# Minibinder design against a Butyricicoccus C_GCAxxG_C_C family protein

Target sequence: MLKERATEYYNNGYNCAETIIRAANDEYRLGLTEEAMKLCGGFGGGMGCGKACGALCGGISAISAKLIDTKAHETPELRADCTRLVAAFNRILGDTECKNLKAKYYSGSGCLETVLLGCEALESVME

Starting binder sequence: QIMSDEAFFAKLNRVDDRNMAARAKGLISAAESKAMQKKLQAVLQIWARNGGKVTEEEVEELDKQ

Backbone model:
Amino acid sequence: MLKERATEYYNNGYNCAETIIRAANDEYRLGLTEEAMKLCGGFGGGMGCGKACGALCGGISAISAKLIDTKAHETPELRADCTRLVAAFNRILGDTECKNLKAKYYSGSGCLETVLLGCEALESVME
Amino acid sequence: QIMSDEAFFAKLNRVDDRNMAARAKGLISAAESKAMQKKLQAVLQIWARNGGKVTEEEVEELDKQ
């Protein structure tokens, strides 16, 4: 379900961050507009330079959209769920940095493997 | 000269973006797009094997695409 949606978006030319937020928006009915989802585009490629994984940042954005009503500081479960996602990335993928994940998983299908493993991590948090 | 990780990944990401955009627009075939991604994979393995020590000359062929 989430992985199938992500595969379709990634194969349609979206980067890893865009792919995750769009697939999550559909799967979890987050109600995000096109304008809001554009905010994730800059996280691709580890913010362009191999830093934090774009799929991870897309997942953090999905958790924010699900949980925050008005303010992050007034959303007590937010920190716990974001921490759980980071822990799931480390457990399932072995790292959170784009440069290291690209070295490990990048292939003739681009970052698709990282995206799909990122979906598994996100599913474990979103239930 | 040895590139920083940030400079190396900025270059790699520009090539990947061009390839992904060209494929999405139908300007290249799936086989051509995959071939470029395999080249990027090979360069990434060189970067990883060399402990992040890659020169601009070693990456120059990537930009000529």

All structures and outcomes described here are a model's predictions, unverified by experiment.

## K34N

Say we engineer K34N into the binder. Is the prediction a gain, a loss or no real change in binding?

Result: No real change. Lys34, in the binder's second helix, rests against Gly108 in a target loop, and the shorter Asn only grazes it. That contact appears to matter little, and the starting design remains the current lead.

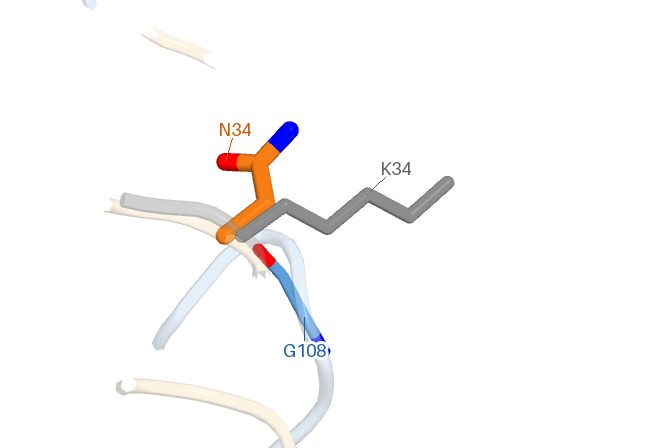
K34N beside target Gly108, with the old side chain gray, the new one orange and target residues blue. Only one of the repeated predictions is pictured each time, with dashes for its possible hydrogen bonds; the text goes by what most predictions agree on, which may be fewer bonds.

## F9I

If F9I is made, does predicted binding suffer?

Result: No, it holds steady. Phe9, in the first helix, nestles against target Cys49, Gly50, Lys99 and Lys102. Ile reaches the same residues, although binder Trp47 loses touch with target Ala103. A nonpolar side chain seems to serve here even without a ring. Phe9 stays.

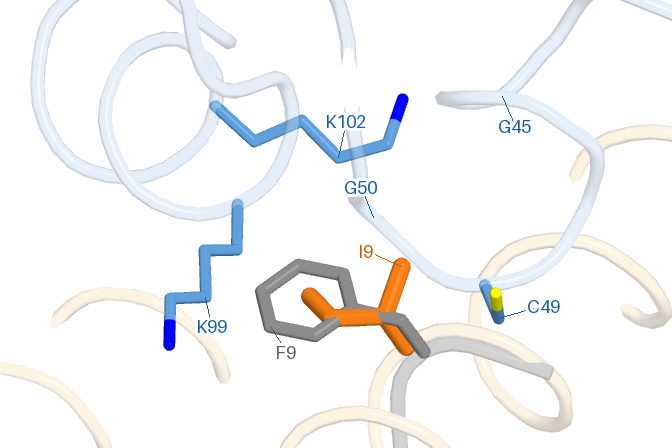
F9I with target Cys49, Gly50, Lys99 and Lys102.

## A10I

Is it true that A10I leaves predicted binding unaffected?

Result: Yes, essentially unaffected. Ala10, in the first helix, skims target Gly48 and Cys49. The larger Ile makes firmer contact with Cys49, but with no clear benefit, so it is not kept.

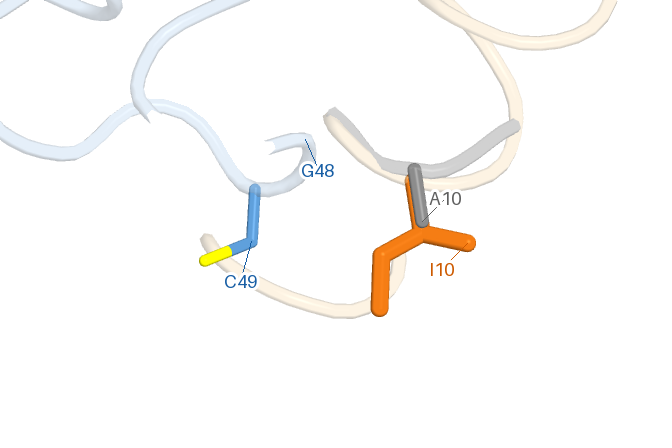
A10I with target Gly48 and Cys49.

## A10N

Say we put A10N into the binder instead. Gain, loss or no real change in modelled binding?

Result: No real change. Like Ala, Asn only brushes target Gly48 and Cys49. Since polar and nonpolar replacements fare alike, this position probably lies on a tolerant rim of the interface. Ala10 stays.

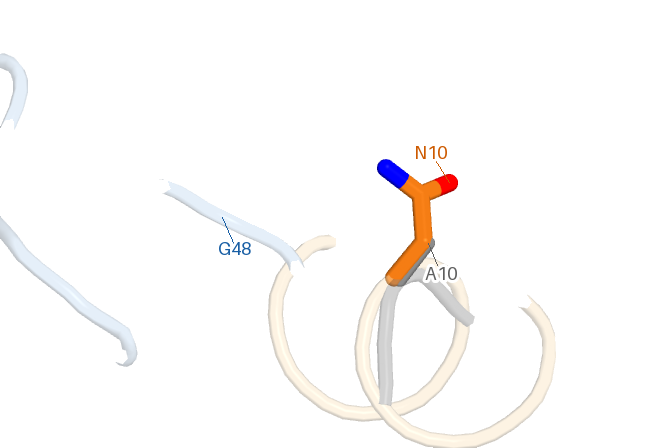
A10N beside target Gly48.

## A48K

If A48K is made, is binding expected to suffer?

Result: No, it is expected to improve. Ala48, late in the second helix, hardly reaches Ala103 in a target helix, whereas Lys lies against it. The long hydrocarbon stem of Lys may explain the gain by covering this small nonpolar side chain. The variant becomes the current lead.

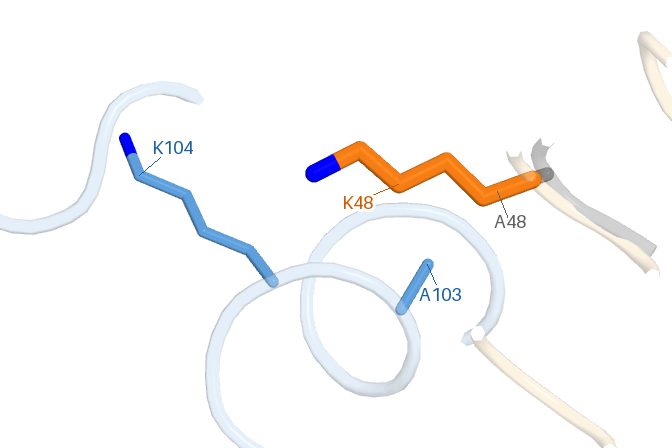
A48K with target Ala103 and Lys104.

## E6L, Q37F, L44V and K48R

Is it true that E6L, Q37F, L44V and K48R together leave computed binding unaffected?

Result: Yes, essentially unaffected. In the first helix, Leu6 gives up the salt bridge from Glu6 to target Lys51. In the second, Phe37 extends its reach from target Tyr106 and Gly108 to Ser109 and Gly110, Val44 adds contact with target Ala103, and Arg48 hydrogen-bonds to the Ala103 backbone. Gains and losses may cancel, and none of the substitutions is kept.

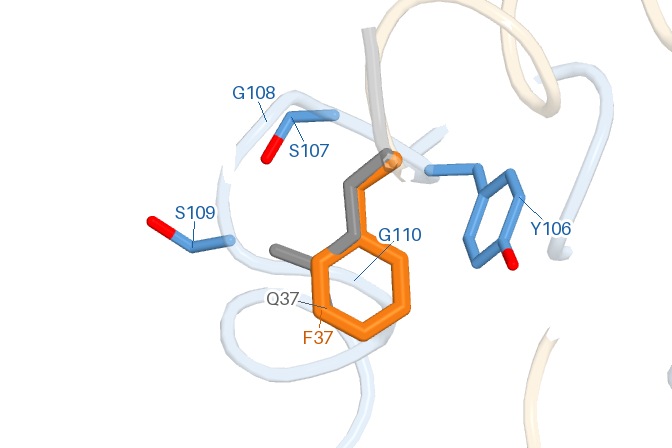
Q37F with the target loop from Tyr106 to Gly110.

## E6L, Q37I and Q45I

Say we introduce E6L, Q37I and Q45I. Gain, loss or no real change in predicted binding?

Result: A large loss. Leu6 again forfeits the salt bridge, while Ile37 meets target Tyr106 and Gly108 as Gln did. Nonpolar Ile45, in the second helix, cannot replace the hydrogen bond from Gln45 to the target's Ala103 backbone. Several first-helix contacts also disappear. E6L was tolerated in the previous combination, which casts suspicion on the isoleucines without isolating either. The current lead stands.

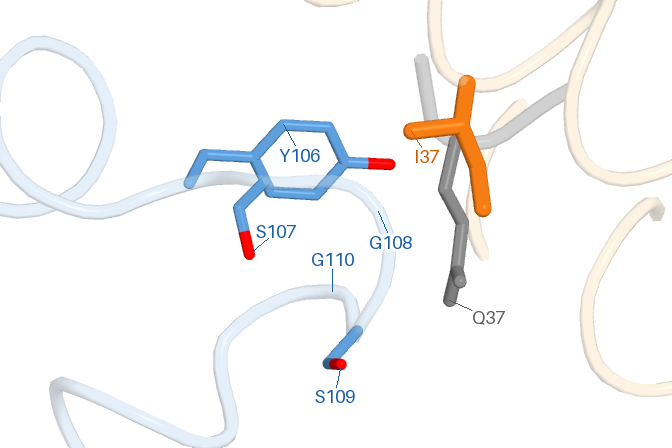
Q37I with the target loop from Tyr106 to Gly110.

## N13T, W47G and K48W

If N13T, W47G and K48W are made, does modelled binding suffer?

Result: Yes, severely. The amide of Asn13, in the first helix, hydrogen-bonds to the backbone of target Gly45 and Gly48; the shorter Thr merely touches Gly48. Gly47 removes the ring that covered target Lys99 and Ala103, and glycine also tends to destabilize helices. Trp48 only grazes Ala103. Any of these could contribute, and all are discarded.

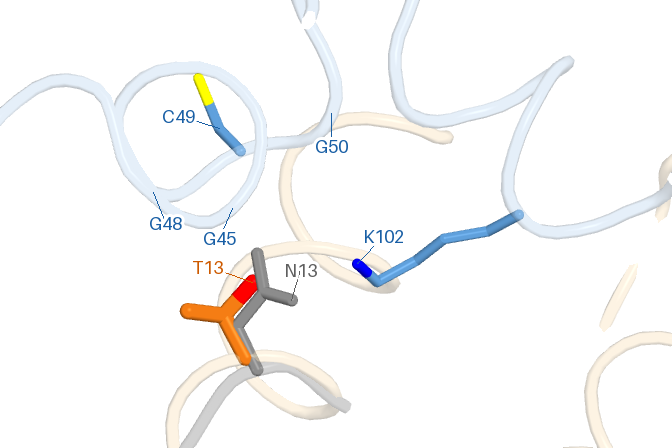
N13T with target Gly45, Gly48 and Cys49.

## D16F, Q37L, K38N and L44I

Is it true that D16F, Q37L, K38N and L44I leave predicted binding unaffected?

Result: No, it drops sharply. Phe16, in the first helix, cannot make the hydrogen bond that Asp16 forms with target Tyr106, and Leu37 loses contact with that tyrosine. Asn38 gains a hydrogen bond to the target's Gly108 backbone and Ile44 adds contact with target Ala103, but these do not compensate. A looser hold on Tyr106 is one plausible cause. The current lead is unchanged.

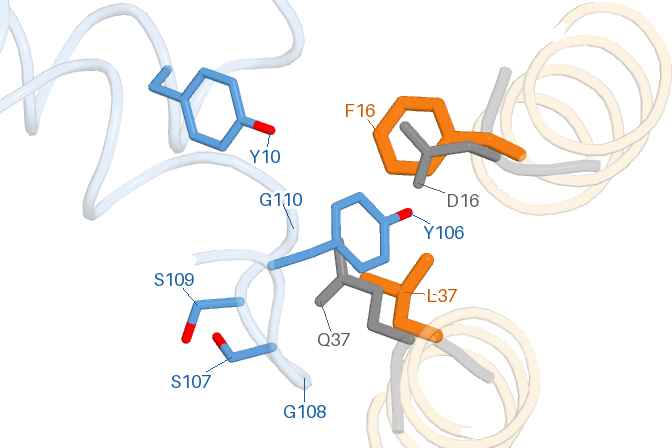
Q37L and D16F with target Tyr10 and the loop from Tyr106 to Gly110.

## F9R

Say we engineer in F9R alone. Gain, loss or no real change in computed binding?

Result: A large loss. Arg9 gains a salt bridge with target Glu97 and a hydrogen bond to the Gly50 backbone. However, it loses target Lys102 and brings positive charge close to Lys99, while binder Asp5 and Glu6 lose packing contacts. The new polar bonds apparently cannot make up for putting a charge where a nonpolar group fits. Phe9 stays.

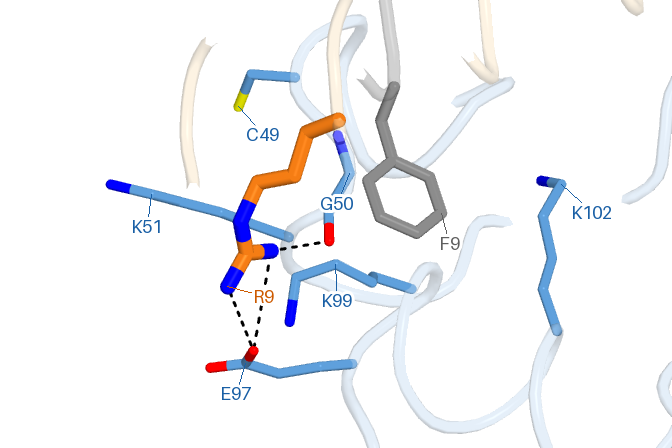
F9R with target Cys49, Gly50, Glu97, Lys99 and Lys102.

## F9W, K34I, K38R and Q41R

If F9W, K34I, K38R and Q41R are made, is binding predicted to suffer?

Result: Yes, it is. The bulkier Trp9 loses target Lys102, and binder Asp5 and Glu6 again pack less well. Along the second helix, Ile34 only skims target Gly108, and Arg38 loses the faint contact Lys had there. Arg41 keeps the hydrogen bond to the target's Tyr106 backbone but leaves Ser107. No single cause can be separated out, and the variant is dropped.

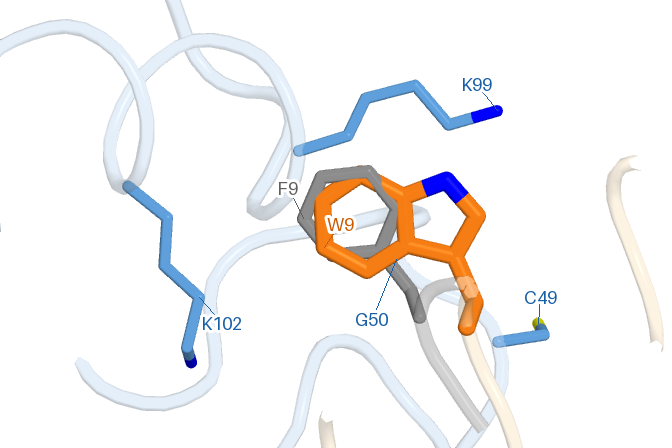
F9W with target Cys49, Gly50, Lys99 and Lys102.

## F8L, F9W, A30E and Q37H

Is it true that F8L, F9W, A30E and Q37H leave modelled binding unaffected?

Result: No, it rises. His37 hydrogen-bonds to target Tyr106 and lies along Gly108, Ser109 and Gly110, where a flat, polar ring is a reasonable match for a loop with few side chains. Trp9 loses target Gly50 and Lys102, and positions 8 and 30 make no lasting target contact before or after. His37 is the likeliest source of the gain, though it is not tested alone. All four substitutions enter the current lead.

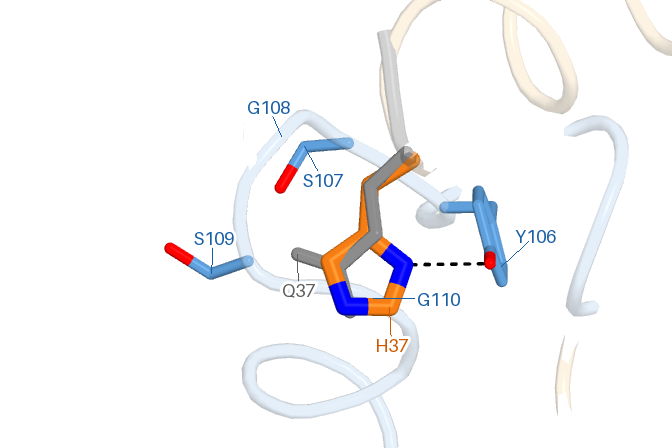
Q37H with the target loop from Tyr106 to Gly110.

## D5Y, W9F and Q65L

Say we add D5Y, W9F and Q65L. Gain, loss or no real change in expected binding?

Result: Gain. Tyr5, early in the first helix, trades the salt bridge between Asp5 and target Lys99 for packing against that lysine and a hydrogen bond to target Lys51. The restored Phe9 recovers target Gly50 and Lys102, and binder Glu6 regains its contacts with Cys49 and Lys51, including the salt bridge. Position 65, at the chain's end, stays clear of the target. A better fit around positions 5 and 9 probably explains the gain, and this variant becomes the current lead.

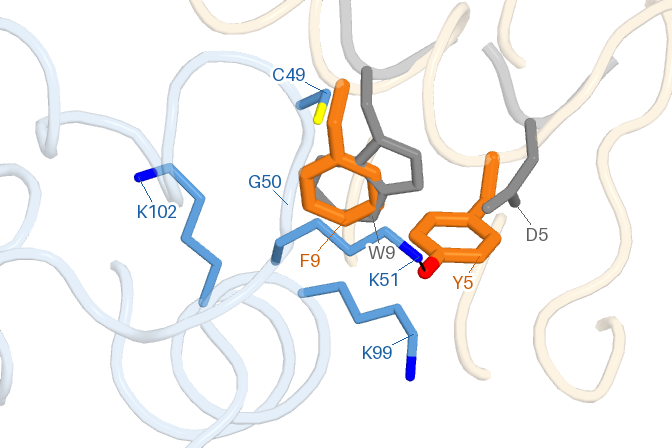
W9F and D5Y with target Cys49, Gly50, Lys51, Lys99 and Lys102.

## Y5D, M20F, H37F and K38E

If Y5D, M20F, H37F and K38E are made, does computed binding suffer?

Result: Yes, it does. Asp5 restores the salt bridge with target Lys99 but gives up the hydrogen bond to Lys51, and Phe37 cannot hydrogen-bond to target Tyr106. Phe20, in the first helix, adds target Gly13 to the Tyr10 contact that Met made, and Glu38 still touches target Gly108. The lost hydrogen bonds may outweigh the added packing. The current lead stands.

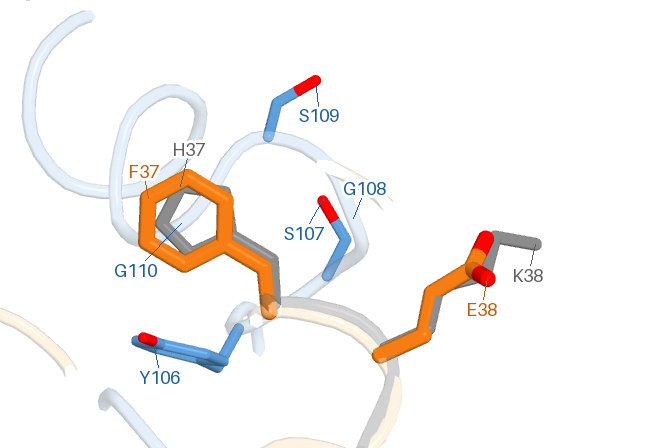
H37F and K38E with the target loop from Tyr106 to Gly110.

## Y5Q, M20I and K38Y

Is it true that Y5Q, M20I and K38Y leave predicted binding unaffected?

Result: No, it falls steeply. Gln5 hydrogen-bonds to target Lys99 instead of Lys51, Ile20 shifts from target Tyr10 to Gly13, and Tyr38 meets target Gly108 as Lys did. Binder Glu6 and Leu12 also lose packing. The first helix may be less well seated, but no one substitution can be blamed, and none is kept.

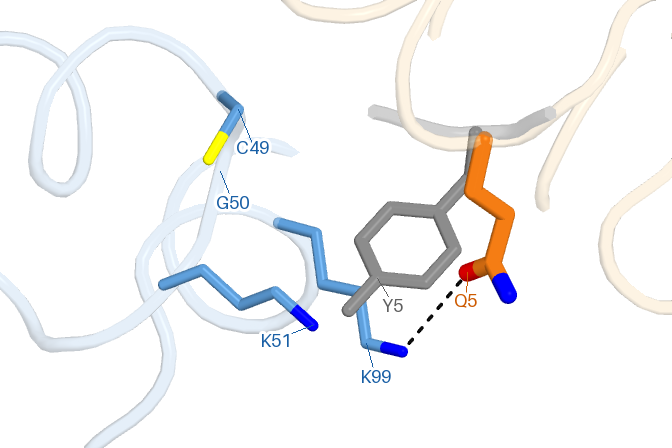
Y5Q with target Cys49, Gly50, Lys51 and Lys99.

## Y5D, A24E and H37F

Say we combine Y5D, A24E and H37F. Gain, loss or no real change in modelled binding?

Result: Loss. Glu24, in the first helix, reaches target Gly13 more firmly than Ala did. Phe37 covers the target loop well, yet the hydrogen bonds from His37 to target Tyr106 and from Tyr5 to target Lys51 are gone. Both variants pairing Y5D with H37F decline, suggesting that at least one of the replaced residues matters. Tyr5, Ala24 and His37 stay.

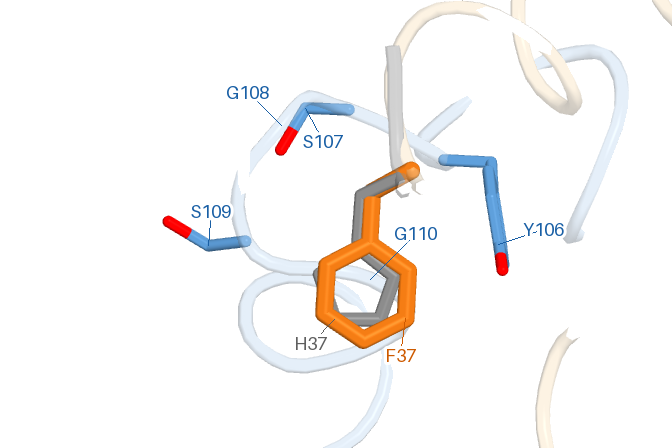
H37F with the target loop from Tyr106 to Gly110.

## L44R

If L44R is made, is binding expected to suffer?

Result: Yes, heavily. Leu44 sits against target Lys102 and Tyr106. Arg touches both too, but brings a long, positively charged side chain next to a lysine. Some contacts form elsewhere, while binder Tyr5 loses its hydrogen bond to target Lys51 and Glu6 loses packing. Its charge or size may shift the binder's seating. Leu44 stays.

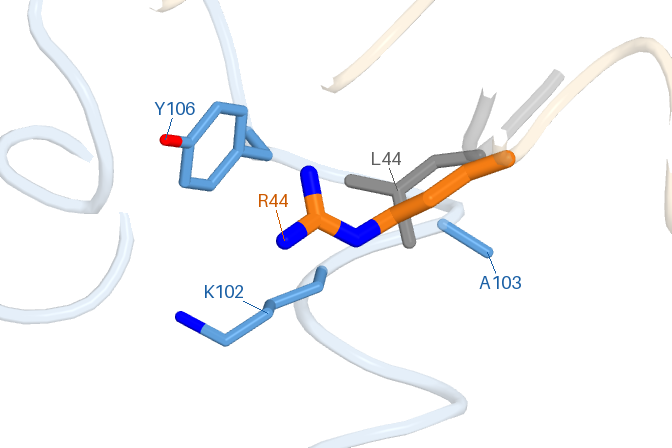
L44R with target Lys102, Ala103 and Tyr106.

## F9D

Is it true that F9D leaves computed binding unaffected?

Result: No, it drops a long way. Asp9 forms a salt bridge with target Lys102 but gives up all the packing of Phe9, and binder Tyr5 and Glu6 lose contacts around target Lys51. With both Asp and Arg faring poorly here, nonpolar coverage appears more valuable than a salt bridge. The current lead is retained.

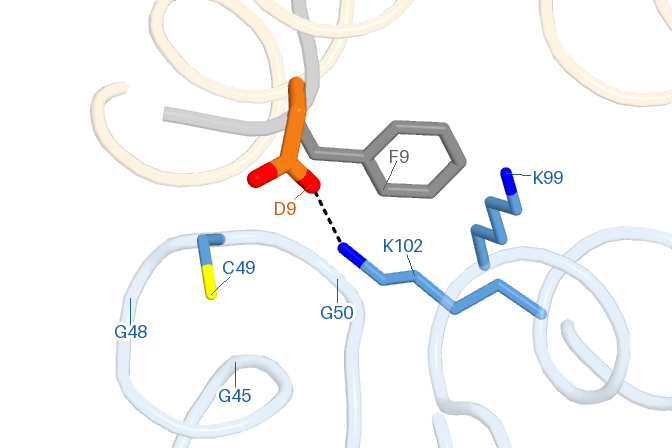
F9D with target Cys49, Gly50, Lys99 and Lys102.

## The final design

The best design overall comes from the D5Y, W9F and Q65L variant. It differs from the start by D5Y, F8L, A30E, Q37H, A48K and Q65L. It is predicted to bind far better, and its interface is modelled with confidence.

Final binder sequence: QIMSYEALFAKLNRVDDRNMAARAKGLISEAESKAMHKKLQAVLQIWKRNGGKVTEEEVEELDKL

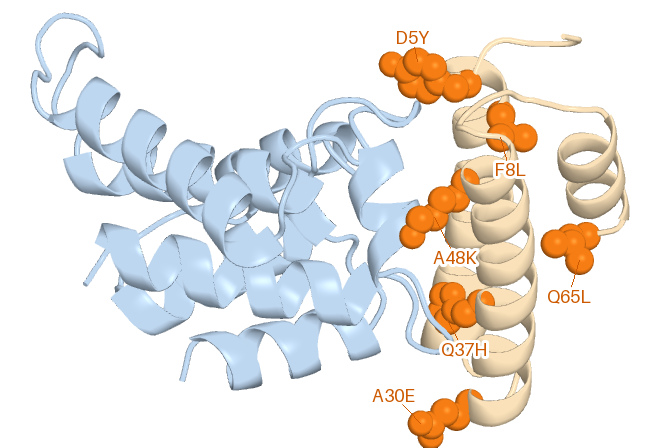
The final complex, with the target pale blue, the binder pale orange and side chains that differ from the start as orange spheres.

## What this target wants from a binder

On the binder's first helix, the predictions favor a nonpolar side chain at position 9, Phe or Ile, against target Cys49, Gly50, Lys99 and Lys102. The best design surrounds it with polar partners: Tyr5 and Glu6 for target Lys51, and Asn13 for the backbone of target Gly45 and Gly48. Met20 covers target Tyr10.

Target Tyr106 draws both helices together, with hydrogen bonds from binder Asp16, His37 and Gln41 and nonpolar contact from Leu40 and Leu44. At target Ala103, the predictions favor a long side chain such as Lys48, alongside Trp47 and a hydrogen bond from Gln45. Only positions 9, 44 and 48 have their preferences shown by single substitutions; the others rest on contacts and combined changes.

Binder positions 10 and 34 look tolerant. The predictions argue against either charge at position 9, Arg at 44, and combinations that strip hydrogen bonds from the target's backbone or Tyr106, even when new contacts form elsewhere.